# Swapping side chains on an antibody against a YbjN domain

The antibody Fv in this post covers a stretch of β-sheet on a YbjN domain-containing protein, along with neighboring loops and a small piece of helix. Tyrosines on the strands offer rings to lean against, while the arginines and glutamates among them make a patchwork of charge.

Target sequence: MIEEAHALIDAHLFGPINDEPAIQHVEYEAELRRWYVRFGCDGRDAATIYFDLHQRTLRHELYFLPAPEDQARKAELAIWVLQRNHDLYGTRFSMGPEGDIYLTGRLALEHLTVGELDRIIGVLYEVVERWFGAAVKIAYGPRT

Starting Fv: VH: QITLKESGPTLVKPTQTLTLTCTFSGFSLATSEYYVSWIRQPPGKALEWLASIVDDDRKIYNPSLKSRLTVTKDTSKNQVVLTMTNMDPVDTATYYCARRHGSHLDYWGQGTLVTVSS VL: DIQMTQSPSSLSTSVGDRVTITCRASQDIFIFLAWYQQKPGKAPKLLIYDADILRSGVASRFSGSGSGTDFTFTISSLQPEDVATYFCQQSKKGPFTFGQGTKLEIK

Every structure and effect described here comes from computer prediction, with no binding measured. Residues are numbered sequentially along each chain, rather than by an antibody scheme, and binder residues are labeled VH or VL. Each round makes one or two swaps in the template, meaning the best design so far, and is judged against it.

## Round 1: VH Gly102Met

VH Gly102Met, in CDR-H3, is predicted to stabilize the complex. Glycine offers only a backbone hydrogen bond to target Arg34. Methionine keeps that bond and adds a flexible, nonpolar side chain that settles against target Tyr50, Glu61, Tyr63 and Tyr102, probably filling space that glycine leaves empty. Its neighbors, VH His101 and Ser103, also gain hydrogen bonds to target tyrosines. This variant becomes the template.

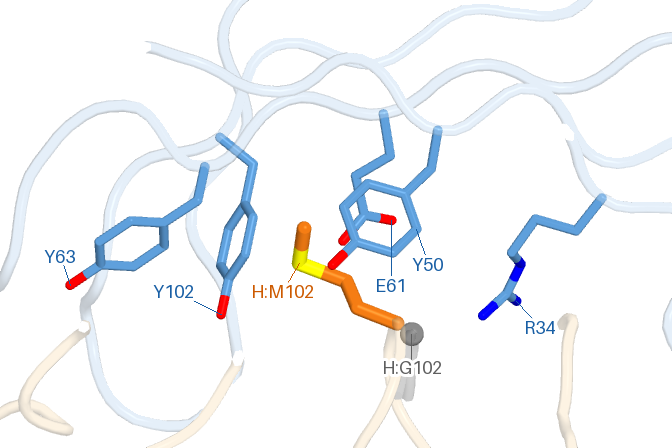
VH Gly102Met, with the old residue in gray, the new one in orange, and target Arg34, Tyr50, Glu61, Tyr63 and Tyr102 in blue. Dashes in these pictures mark polar contacts in a single prediction; the description keeps to bonds found in a majority of the models.

## Round 2: VH Asp56Glu and VL Lys92Arg

With VH Asp56Glu in CDR-H2 and VL Lys92Arg in CDR-L3, the modelled interaction gets much weaker. In the template, the aspartate hydrogen-bonds to target His54 and the lysine forms a salt bridge with target Glu27. Both swaps preserve charge but alter reach and shape, which may spoil the fit. The variant has no reliable predicted placement, and neither swap can be blamed alone. Both are dropped.

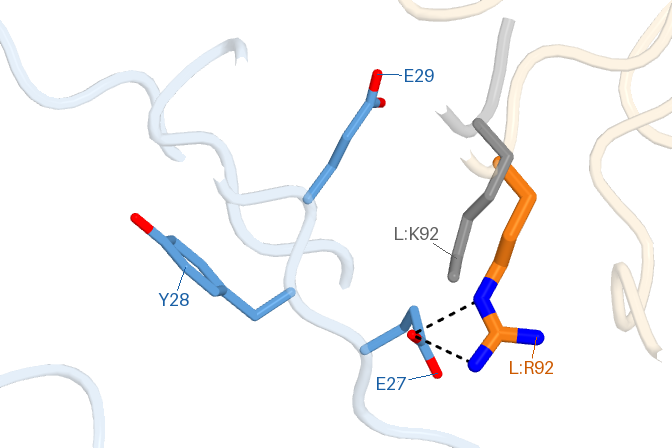
VL Lys92Arg beside target Glu27, Tyr28 and Glu29.

## Round 3: VL Asp50Tyr

VL Asp50Tyr, in CDR-L2, is predicted to destabilize the complex severely. The aspartate hydrogen-bonds to target Tyr50, and a bulky ring plausibly both loses that bond and crowds the site. How the variant would sit is uncertain, and the template keeps its aspartate.

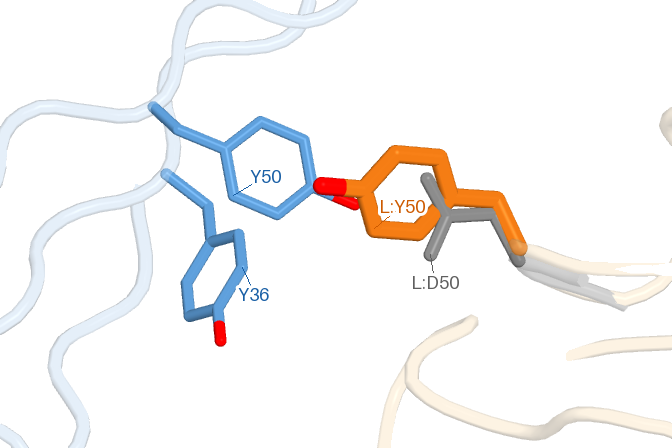
VL Asp50Tyr laid onto the template's pose, with target Tyr36 and Tyr50.

## Round 4: VH Met102Arg

Predicted stability hardly moves with VH Met102Arg. Arginine retains the backbone bond to target Arg34, still lies against target Tyr50 and Glu61, and adds a salt bridge to that glutamate. It gives up methionine's contacts with target Tyr63 and Tyr102, so the new charge pair may simply offset lost packing. Methionine stays.

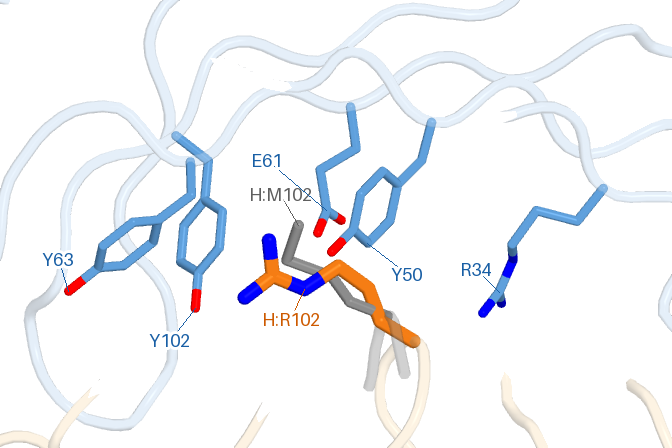
VH Met102Arg among target Arg34, Tyr50, Glu61, Tyr63 and Tyr102.

## Round 5: VH Val54Ala

VH Val54Ala makes the modelled interaction far weaker, leaving no dependable binding pose. The valine only grazes target His54, so direct contacts do not explain the result. It may help shape CDR-H2, which carries two interface aspartates immediately after it. Valine is retained.

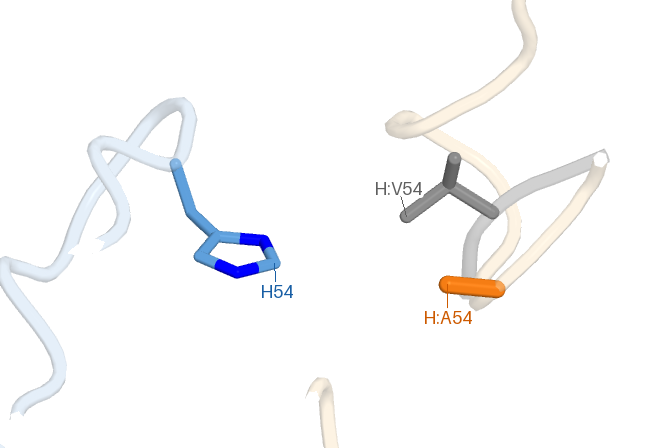
VH Val54Ala near target His54.

## Round 6: VH Glu33Asp

In CDR-H1, VH Glu33Asp is predicted to destabilize the complex sharply. The glutamate forms salt bridges with target Arg59 and Arg106. Aspartate carries the same charge on a side chain one carbon shorter and may fail to reach them, though the variant's structure is too uncertain to confirm this. The swap is discarded.

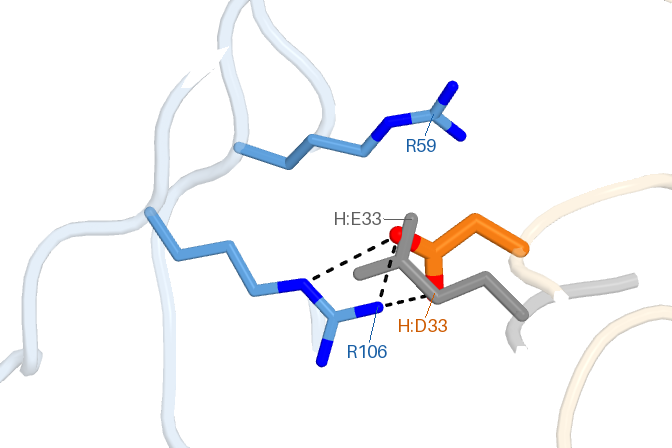
VH Glu33Asp with target Arg59 and Arg106.

## Round 7: VH Tyr35Met

The modelled interaction is about as strong after VH Tyr35Met, also in CDR-H1. Both side chains rest against target Leu32 in the helix, suggesting that nonpolar contact matters more here than the ring itself. A few contacts elsewhere disappear at little apparent cost. The template keeps tyrosine.

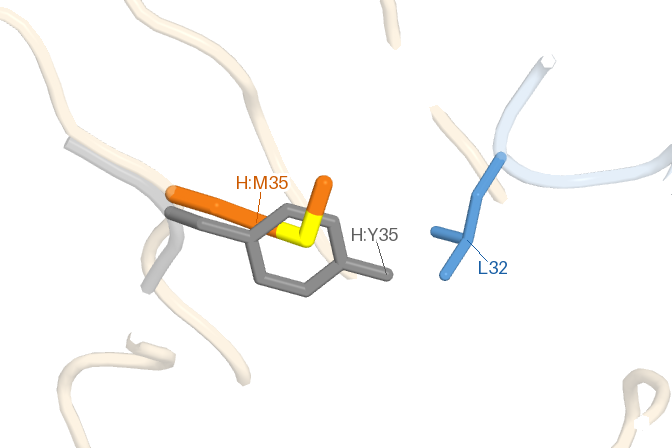
VH Tyr35Met next to target Leu32.

## Round 8: VH Asp55Gly

VH Asp55Gly is predicted to destabilize the complex greatly, and the Fv can no longer be placed with confidence. The swap removes the carboxylate that pairs with target Arg59, and glycine may also loosen CDR-H2. Alongside round 6, this suggests that the arginine needs well-positioned acidic partners. Aspartate stays.

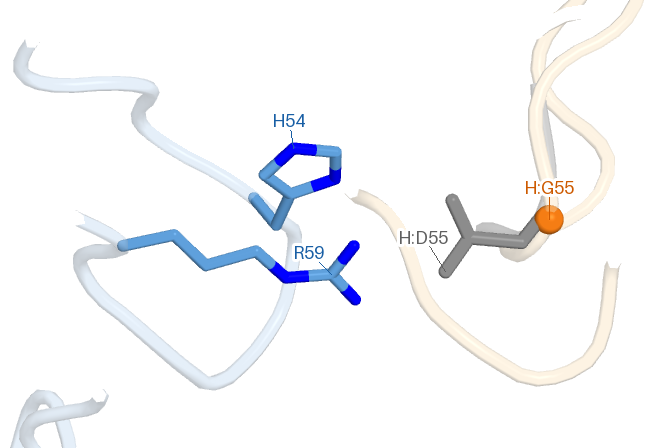
VH Asp55Gly overlaid on the template's pose, with target His54 and Arg59.

## Round 9: VH Asp56Leu

With VH Asp56Leu, the modelled interaction gets drastically weaker, and no convincing arrangement emerges. Leucine branches like aspartate, but its side chain cannot hydrogen-bond to target His54. A short polar group seems important here, which would also fit the glutamate result in round 2. The template is unchanged.

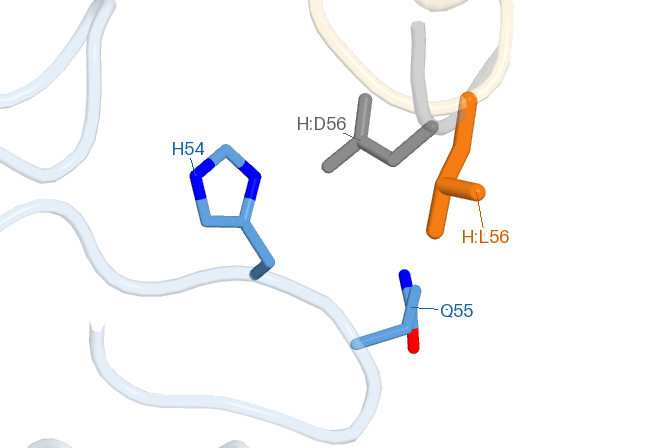
VH Asp56Leu beside target His54 and Gln55.

## Round 10: VL Ile31Asp and VL Gly94Asn

Together, VL Ile31Asp and VL Gly94Asn are predicted to destabilize the complex heavily. In the template, the CDR-L1 isoleucine leans on target Arg38, and the CDR-L3 glycine's backbone hydrogen-bonds to target Glu31. Aspartate removes nonpolar surface, while asparagine may crowd a close approach. With two swaps and no trustworthy pose, the cause remains open. Neither is kept.

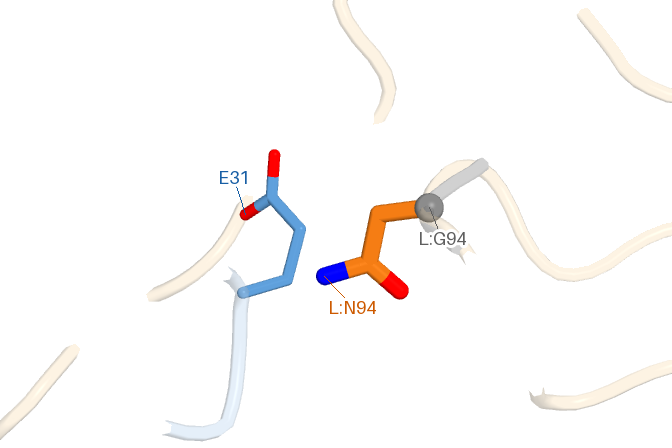
VL Gly94Asn near target Glu31.

## Round 11: VL Gly94Ala and VL Phe96Tyr

With VL Gly94Ala and VL Phe96Tyr, both in CDR-L3, the modelled interaction gets stronger. Alanine nestles against target Glu31, replacing glycine's backbone hydrogen bond. Tyrosine trades phenylalanine's contact with target Leu32 for a hydrogen bond to target Glu29, a natural partner for its hydroxyl. Elsewhere, VH Met102 loses touch with target Tyr63, as does VL Ile31 with target Arg38. Either swap or both could supply the benefit, and they enter the template together.

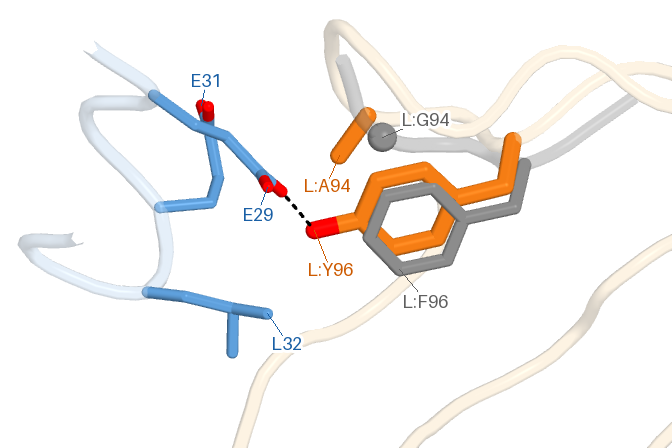
VL Gly94Ala and Phe96Tyr with target Glu29, Glu31 and Leu32.

## Round 12: VL Ser91Gly

VL Ser91Gly leaves predicted stability essentially level. Like the serine it replaces in CDR-L3, glycine only brushes target Glu29 and Tyr36, so there seems little to gain or lose directly. Serine remains.

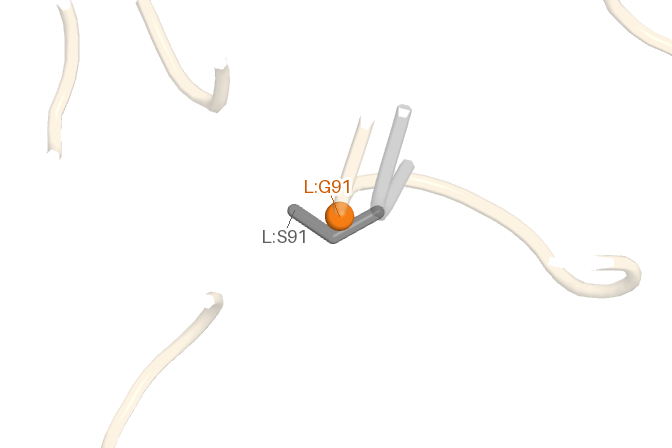
A close-up of VL Ser91Gly.

## Round 13: VL Phe32Leu

VL Phe32Leu, in CDR-L1, is predicted to stabilize the complex by a large margin. Both side chains press against target Tyr36, and the differences appear elsewhere: VL Phe30 gains contact with target Glu27 and Tyr36, and VH Ser103 now sits snugly against target Tyr50. The smaller leucine may let surrounding residues settle closer to the sheet. It joins the template.

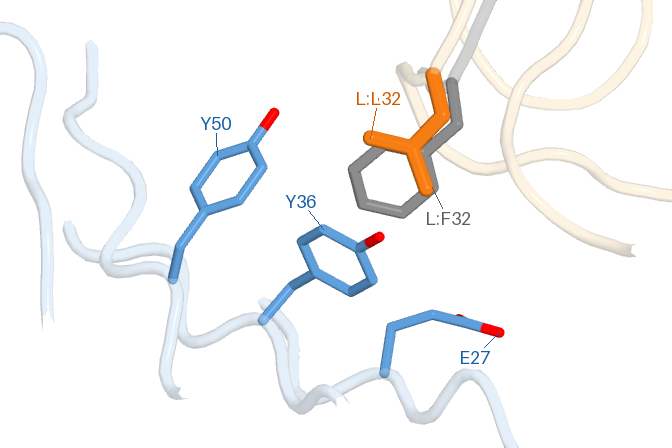
VL Phe32Leu with target Glu27, Tyr36 and Tyr50.

## Round 14: VH Tyr35Leu and VH Arg99Glu

Pairing VH Tyr35Leu with VH Arg99Glu makes the modelled interaction weaker. Leucine preserves the contact with target Leu32, while the CDR-H3 glutamate loses arginine's faint touch on target Pro97. Target Glu61 also switches hydrogen-bond partners, from VH His101 to VH Ser103. The charge reversal may rearrange the loop, but neither swap is tested alone. Both are set aside.

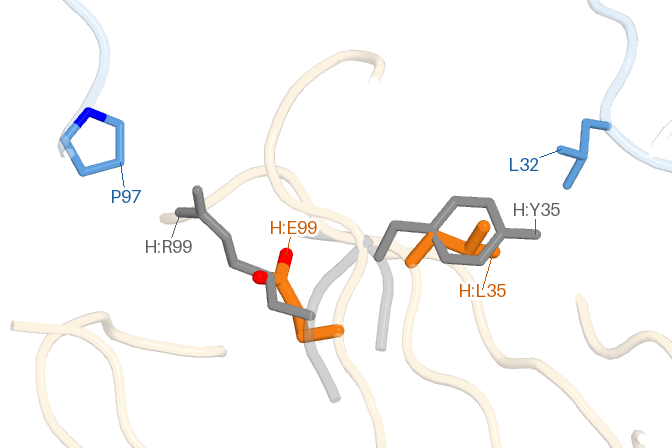
VH Tyr35Leu and Arg99Glu with target Leu32 and Pro97.

## Round 15: VL Lys92His

After VL Lys92His, the modelled interaction holds roughly steady. Lysine makes a salt bridge to target Glu27 and a hydrogen bond to the backbone of target Tyr28. Histidine gives up both but hydrogen-bonds to the same glutamate, which apparently serves about as well. Lysine stays.

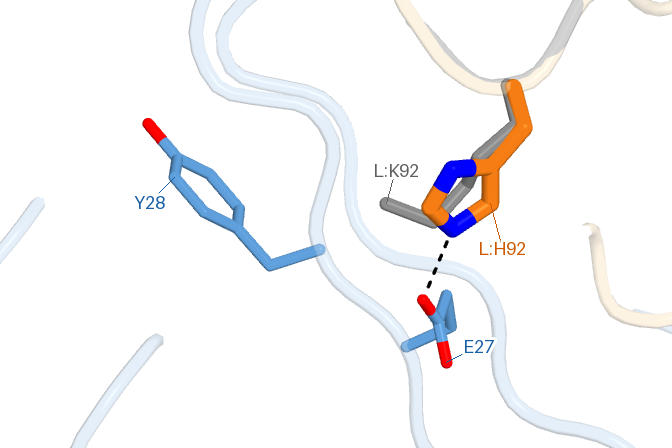
VL Lys92His beside target Glu27 and Tyr28.

## The resulting Fv

The best design overall is the template from round 13, carrying VH Gly102Met with VL Phe32Leu, Gly94Ala and Phe96Tyr. Its modelled interaction is far stronger than the starting design's, and its interface is predicted with confidence.

Final Fv: VH: QITLKESGPTLVKPTQTLTLTCTFSGFSLATSEYYVSWIRQPPGKALEWLASIVDDDRKIYNPSLKSRLTVTKDTSKNQVVLTMTNMDPVDTATYYCARRHMSHLDYWGQGTLVTVSS VL: DIQMTQSPSSLSTSVGDRVTITCRASQDIFILLAWYQQKPGKAPKLLIYDADILRSGVASRFSGSGSGTDFTFTISSLQPEDVATYFCQQSKKAPYTFGQGTKLEIK

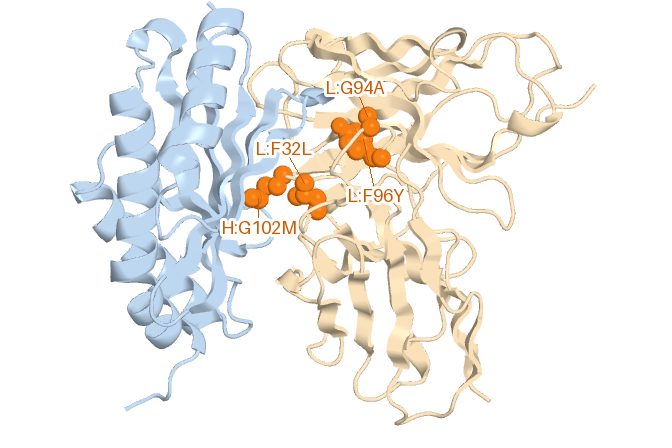
The whole complex, with the target in pale blue, the binder in pale orange, and side chains that differ from the start as orange spheres.

## What this target wants

The predictions favor precisely placed acids: VH Glu33 and Asp55 facing target Arg59, with the glutamate also reaching target Arg106, VH Asp56 at target His54, and VL Asp50 at target Tyr50. They favor a long side chain at VH 102, either methionine or arginine, against target Tyr50 and Glu61.

On VL, they prefer leucine to phenylalanine at position 32, over target Tyr36, and the combination of Ala94 and Tyr96 near target Glu31 and Glu29. There is some latitude at VL 92, where lysine or histidine can partner target Glu27, and at VH 35, where tyrosine or methionine can cover target Leu32.

The computed results argue against shortening VH Glu33, stripping the carboxylates from those aspartates, or trimming VH Val54. On this surface, even a swap that preserves charge, or alters a residue with hardly any target contact, can carry a large predicted cost.